Scientist: Which surface of the target, a TonB C-terminal domain-containing protein from Accumulibacter sp., does this 91-residue minibinder cover?

The target sequence is: MADEPDILDGYLPTNELTVPPTPESPIVILPPEHPDWMQFKGHVTLVLYIGESGVIDKIHPENSNLPASIEKLAIDTFQNARMRAGERNGQPRKAKMKILVEFEAL

The starting binder is: MIKLKDVEPDEDDGWVVFVRSEDGSFAFFVFRDKNGNVFTFEFYISDDKFSLYDVEKGKLYENISLKEFEEFPFFRRLRKRLKRFLKRRKR

This is the structural model for those sequences.
């Protein structure tokens, strides 16, 4: 089994934190503006690995039905985002959390 | 109290992205109207309020109640999805 996660050790799930990570400022994902997206409906789950400083160290997409360009848009938007770090009993901790992103035209 | 006629968005057509954390710690959605104006709405569970960030004008409006939020024109088109989205945030 070659998938033991040494590189991702120490990222606590949010249910082990006393304070979960939250965005430091508004996160703006730009919905598609072109009419080809008028019927578009899609989603992706992003697994965020957030360091003790609030910098997102890694993003892993899963369960995506988005076109690659839109999935990349979602990933890049969060990659540039800053988070307030998660805490456990007053101590900053590395955290892992899942984010559901859903796109829809009205 | 905010006078909603003085706050954009005043359109009901557009595109939306809903974002929520699985643990319910935060949720927001981004609305882009048909004219390209972009707005971010963040919902605060602890006080049942919204904030609105008007990206084009760089203006932040806080303490928008759910009742006031329901008066935005786009809410009519999104009512069902927004109810589902907001319900999933609450524990």
């Amino acid at each position: 089994m070659a998938d033991e996660p040494d590189i991702l050790d120490g990222y606590l799930p949010t249910n082990e934190l006393t304070v979960p990570p939250t965005p430091e400022s508004p996160i703006v994902i730009l919905p598609p503006e072109h009419p080809d997206w008028m019927q578009f409906k899609g989603h992706v789950t992003l697994v965020l690995y957030i360091g003790e400083s609030g910098v997102i160290d890694k993003i892993h997409p899963e369960n995506s039905n988005l076109p690659a360009s839109i999935e990349k848009l979602a990933i890049d938007t969060f990659q540039n985002a800053r988070m307030r770090a998660g805490e456990r009993n007053g101590q900053p901790r590395k955290a892992k959390m899942k984010i559901l992103v859903e796109f829809e035209a009205l | 109290m905010i006078k909603l006629k003085d706050v954009e968005p005043d359109e009901d057509d557009g595109w939306v992205v809903f974002v929520r954390s699985e643990d319910g710690s935060f949720a927001f959605f981004v609305f882009r109207d048909k004219n390209g104006n972009v707005f971010t709405f963040e919902f605060y569970i602890s006080d049942d309020k919204f904030s609105l960030y008007d990206v084009e004008k760089g203006k932040l409006y806080e303490n928008i109640s759910l009742k006031e939020f329901e008066e935005f024109p786009f809410f009519r088109r999104l009512r069902k999805r927004l109810k589902r989205f907001l319900k999933r945030r609450k524990r």

Colleague: It covers the target's last strand, Met97 to Ala105, the terminal Leu106, and a proline-rich loop from Pro20 to Pro31. The binder's first strand pairs with that target strand through backbone hydrogen bonds, while its side chains reach toward both strand and loop. All structures and binding effects here are computed rather than measured.

Scientist: With that binder as the working design, what do the mutations Phe26Pro and Arg32Tyr do?

Colleague: Computed binding goes down sharply. Originally, binder Phe26 nestles among target Thr22, Pro23, Met97 and Ile99, and binder Arg32 forms a salt bridge with target Glu33. The mutant has no reliable pose. Proline may disrupt the binder's second strand, but either mutation could be responsible.

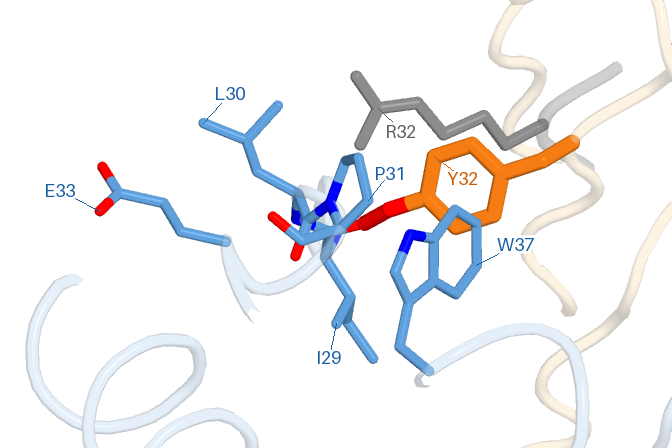
Arg32Tyr beside target Pro31 and Glu33, with the old side chain gray, the new one orange and target residues blue. In every panel, a dashed line is a polar contact in that particular model; the text counts only contacts that most of the models share.

Scientist: What about Trp15Tyr, Phe18Gln, Asp23His and Phe26Leu?

Colleague: This design is predicted to bind far more weakly. It replaces binder Trp15 and Asp23, which hydrogen-bond to the target's Trp37 backbone and Thr14 respectively, and removes two phenylalanine rings. Its placement is too uncertain to describe new contacts.

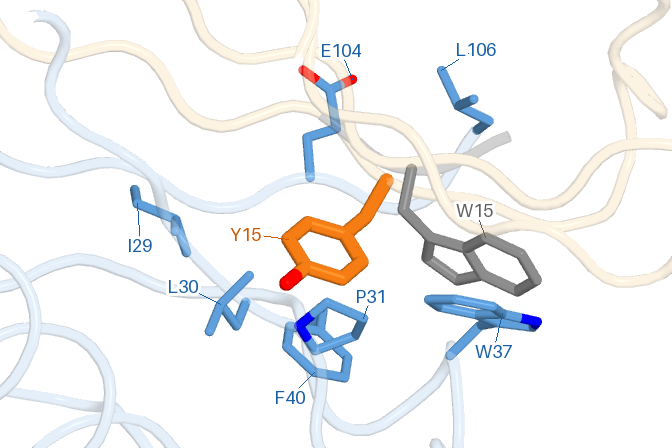
Trp15Tyr near target Pro31 and Trp37.

Scientist: And Ser21Phe with Phe31Leu?

Colleague: Computed binding drops steeply. The new binder Phe21 reaches target Pro23, Met83, Met97 and Ile99, but binder Leu31 loses target Leu106, and packing against target Thr14, Pro31 and Ala105 thins. The bulky ring may gain local contact at the expense of overall fit.

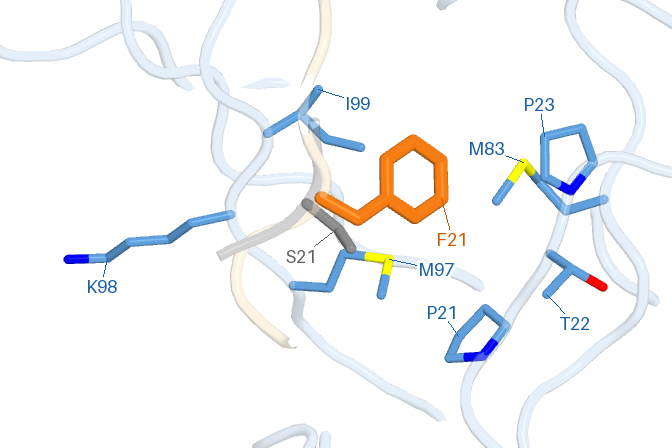
Ser21Phe among target Pro23, Met83, Met97 and Ile99.

Scientist: How do Phe18His and Thr40Ile fare?

Colleague: Predicted binding is weaker. Binder His18 adds a hydrogen bond to target Glu102, and binder Ile40 meets target Pro26 and Val28. However, binder Val17 and Arg32 stop packing against target Pro31, which may outweigh those gains.

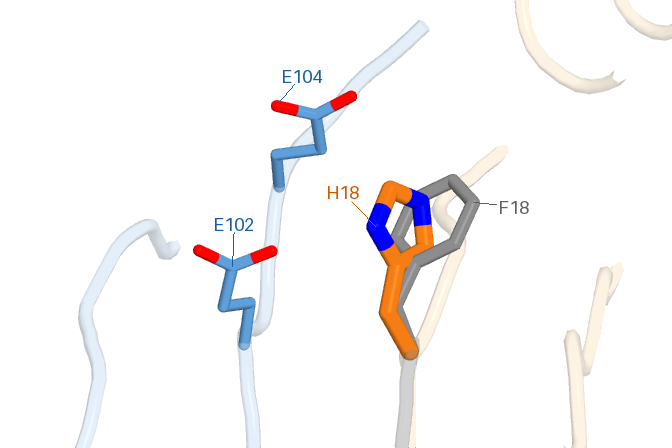
Phe18His beside target Glu102 and Glu104.

Scientist: What happens with Phe26Lys and Leu78Phe?

Colleague: Computed binding goes far down, and no dependable complex emerges. Lysine plausibly suits the largely nonpolar surroundings of binder Phe26 poorly, though enlarging binder Leu78, which rests against target Leu106, could also contribute.

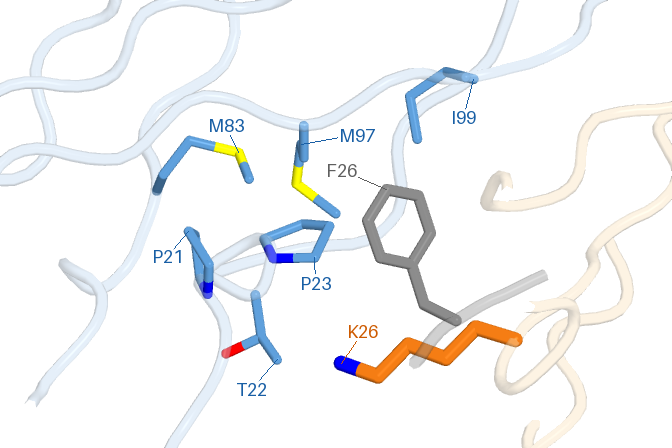
Phe26Lys near target Pro23, Met97 and Ile99.

Scientist: And Ser25Thr plus Arg81Tyr?

Colleague: The pair is predicted to bind more weakly. Binder Thr25 touches target Pro20 just as serine does. Binder Tyr81 offers target Glu104 a hydrogen bond in place of a salt bridge, so lost charge attraction may play a part.

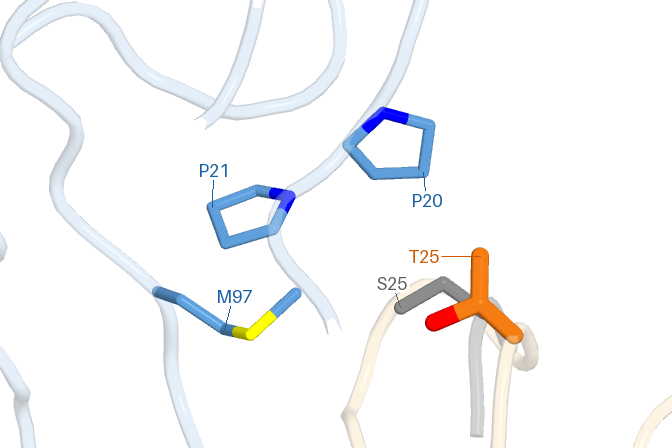
Ser25Thr beside target Pro20 and Pro21.

Scientist: What comes of Phe31Thr and Tyr53Phe?

Colleague: Computed binding goes down. The small binder Thr31 hardly reaches target Leu106, against which the original ring lies. Binder Phe53 picks up target Pro26, apparently without making up the difference.

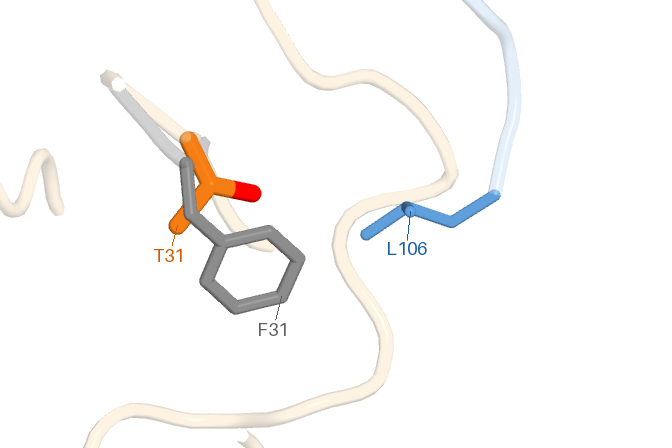
Phe31Thr near target Leu106.

Scientist: Suppose the mutations are Phe18Asp, Arg20Glu, Ser21Glu and Arg81Met?

Colleague: Modelled binding weakens. Strand pairing survives, but binder Asp18 puts a negative charge beside target Glu102, binder Glu20 loses packing with target Leu100, and the salt bridge to target Glu104 disappears. This acidic stretch probably disfavors more negative charge.

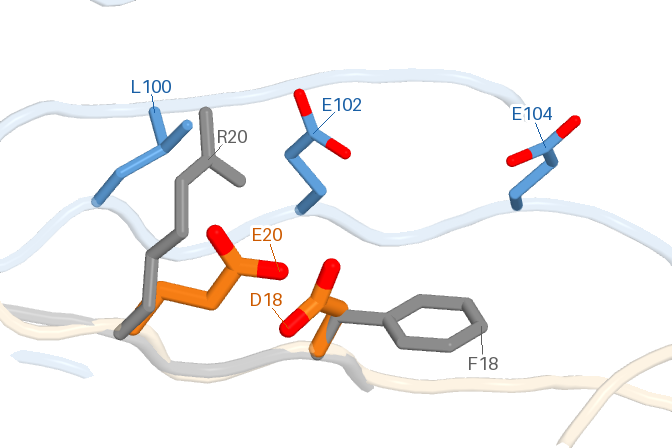
Arg20Glu and Phe18Asp opposite target Leu100, Glu102 and Glu104.

Scientist: How about Arg32Met and Arg81Glu?

Colleague: Computed binding falls. Binder Met32 still touches target Pro31 but cannot donate arginine's hydrogen bond to its backbone, and binder Glu81 makes no lasting contact. Losing the salt bridges to target Glu33 and Glu104 is a plausible cause.

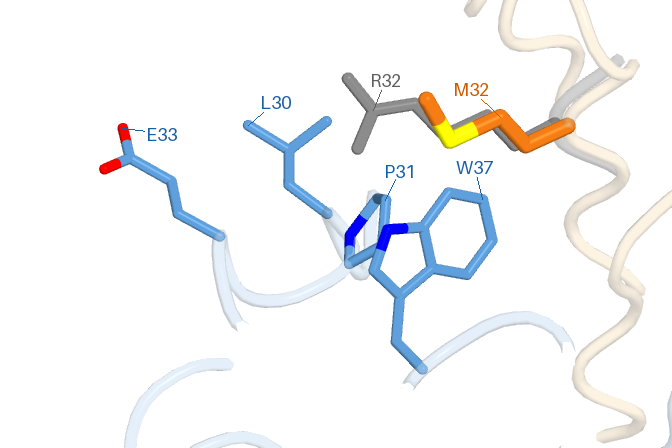
Arg32Met beside target Pro31 and Glu33.

Scientist: What do Glu22Val, Asp23Glu, Phe26Leu and Phe28Leu give?

Colleague: Much weaker predicted binding, with no trustworthy pose. In the working design, binder Glu22 and Asp23 hold a loop against target Lys98 and Thr14. That loop and two nearby rings change together, so their effects cannot be separated.

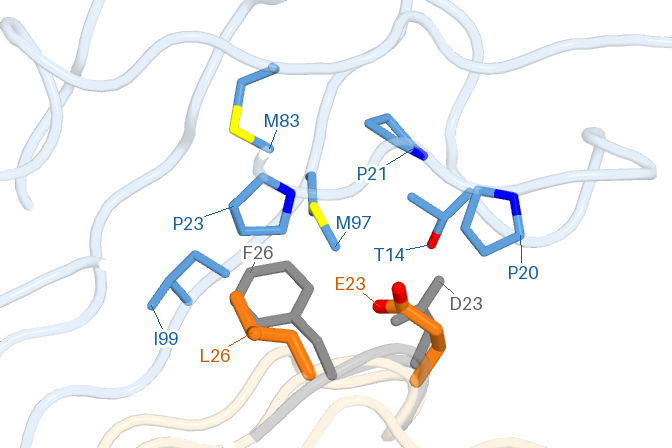
Phe26Leu and Asp23Glu near target Thr14, Pro23 and Met97.

Scientist: And Gly14Ile, Val17Leu, Phe26Leu and Val55Ile?

Colleague: Computed binding goes down a long way. Binder Leu26 keeps only target Pro23 among the ring's partners, suggesting that leucine underfills the site. Binder Leu17 trades target Pro31 for Val101, binder Ile14 retains its backbone hydrogen bond, and binder Ile55 gains target Val28.

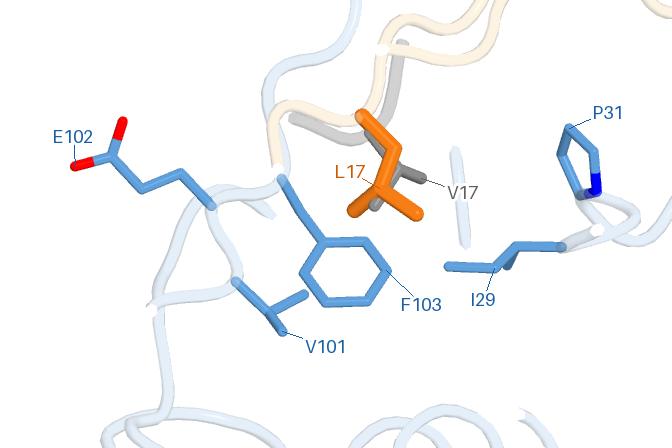
Val17Leu among target Ile29, Pro31, Val101 and Phe103.

Scientist: What about Ser25Arg, Thr40Glu, Val55Tyr and Arg81Phe?

Colleague: That design is predicted to bind much more weakly. Binder Arg25 stays against target Pro20, while binder Phe81 touches target Glu104 without pairing charges. Binder Glu40 hydrogen-bonds to the target's Ile27 backbone, but its charge may be costly beside such a nonpolar loop.

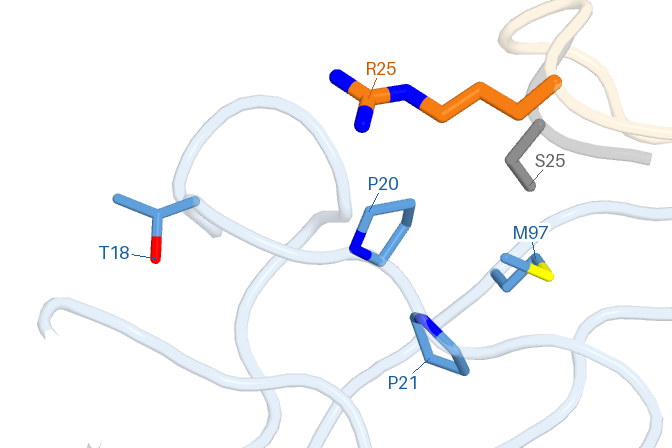
Ser25Arg near target Thr18, Pro20 and Pro21.

Scientist: How do Trp15Phe, Val30Thr, Arg77Gln and Arg81Gln compare?

Colleague: Computed binding is about level, and the working design stays. Binder Phe15 loses tryptophan's hydrogen bond but keeps target Pro31 and Trp37 and adds Met38 and Phe103. Binder Gln81 hydrogen-bonds to target Glu104. These contacts may offset looser packing at binder positions 30 and 77.

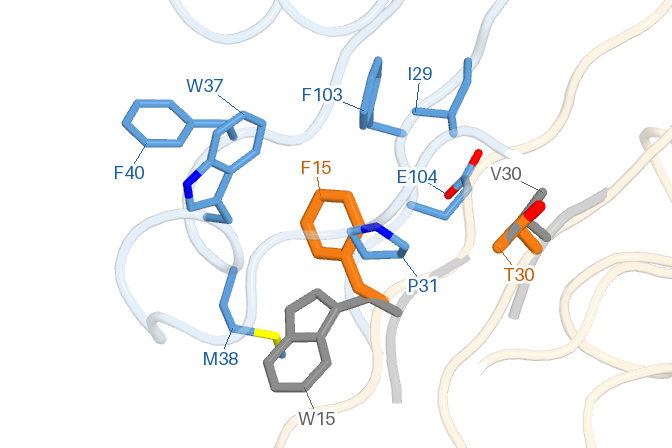
Trp15Phe and Val30Thr near target Ile29, Pro31, Trp37 and Phe103.

Scientist: And Asp12Asn with Glu71Lys?

Colleague: Computed binding goes up, making this the working design. Neither new residue touches the target consistently, so their contacts don't explain it. Elsewhere, binder Pro9, Phe18 and Tyr44 gain packing with target Leu106, Glu102 and Thr22 respectively, while some contacts lapse, including binder Phe31 with target Leu106. Removing negative charge may suit this acidic target.

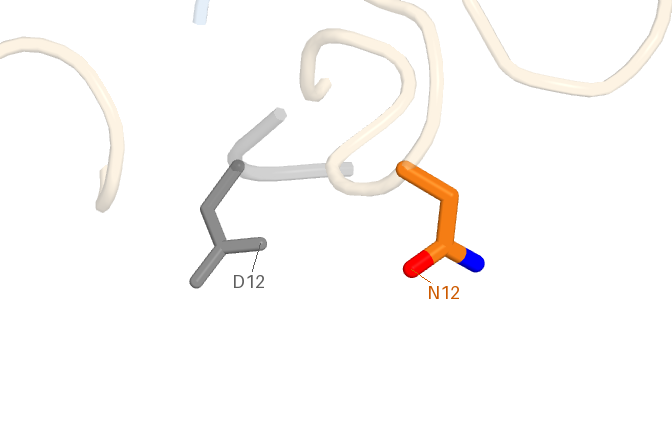
Asp12Asn, with the old binder laid onto the new pose and no target residue close enough to draw.

Scientist: From there, what do Pro9Val, Asp13Pro, Phe28Leu and Tyr53Phe do?

Colleague: Predicted binding falls sharply. Binder Phe28 spans target Pro23, Pro26 and Ile27 in the working design, whereas leucine keeps only Ile27. Binder Pro13 takes over target Leu106 from position 9, and binder Phe26 loses target Thr22. Poorer coverage of the target's loop may contribute.

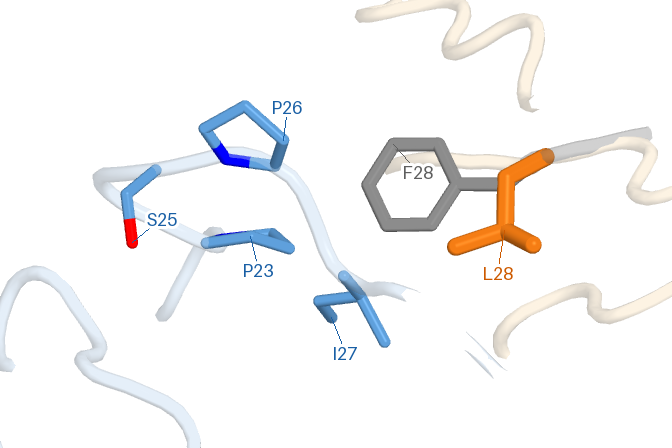
Phe28Leu beside target Pro23, Pro26 and Ile27.

Scientist: What about Glu11Leu, Asp13Glu, Trp15Glu and Arg76Glu?

Colleague: Computed binding goes down heavily. Binder Glu15 keeps target Pro31 but loses Trp37, and the other mutated residues make little or no contact. Both the missing ring and the added negative charge are plausible causes.

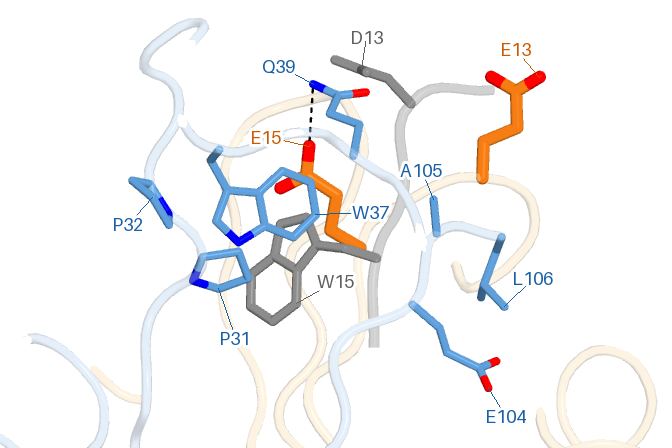
Trp15Glu and Asp13Glu near target Pro31, Trp37 and Leu106.

Scientist: And Val30Thr, Asn35Lys, Ile45Lys and Tyr53Phe?

Colleague: This is predicted to bind more tightly and becomes the working design. Binder Thr30 only grazes target Val28, binder Phe53 keeps target Pro26, and binder Val19 gains target Ile29. Those small shifts explain little. Neither lysine makes steady contact, though their charge may help at a distance.

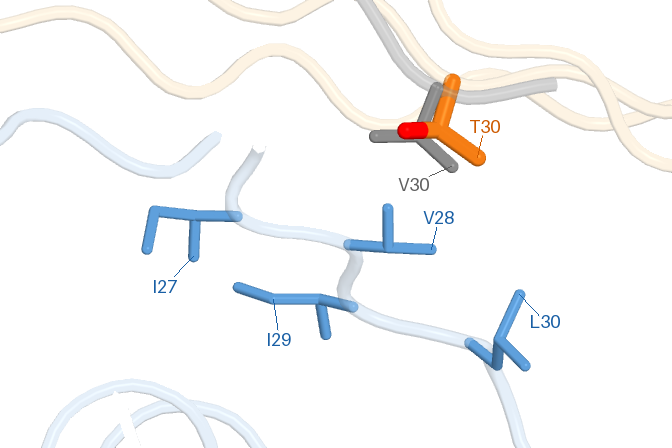
Val30Thr beside target Ile27, Val28 and Ile29.

Scientist: Which design comes out best overall?

Colleague: That one, which carries Asp12Asn, Val30Thr, Asn35Lys, Ile45Lys, Tyr53Phe and Glu71Lys. It is predicted to bind more tightly than the start, with a confidently modelled interface.

Its sequence is: MIKLKDVEPDENDGWVVFVRSEDGSFAFFTFRDKKGNVFTFEFYKSDDKFSLFDVEKGKLYENISLKEFEKFPFFRRLRKRLKRFLKRRKR

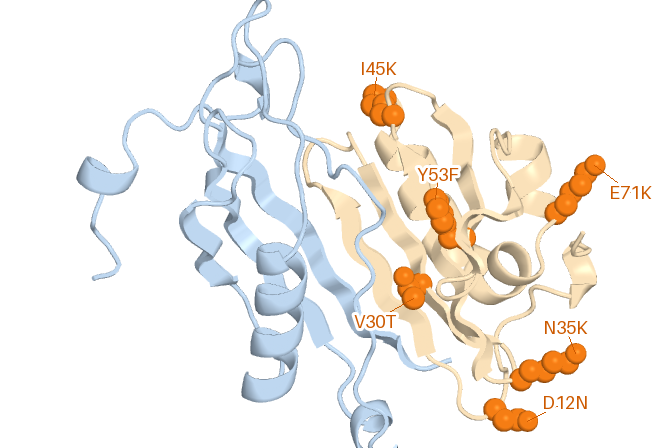
The whole final complex, with the target pale blue, the binder pale orange and side chains that differ from the start as orange spheres.

Scientist: So what does this target want from a binder?

Colleague: The predictions favor backbone pairing from binder positions 14 to 22 along target Lys98 to Leu106, with binder Val17 and Val19 supplying compact nonpolar packing around target Ile29. They favor an aromatic ring at binder position 15 for target Pro31 and Trp37, and phenylalanines at binder positions 26 and 28 over the proline-rich loop. At binder position 81, arginine pairs with target Glu102 and Glu104, though glutamine appears tolerable.

Both improved designs also become more positive away from direct contact. The predictions argue against adding acidic side chains near the target's glutamates, replacing those rings with nonaromatic residues, or putting a bulky ring at binder position 21. Because every design combines mutations, each of these preferences remains an inference.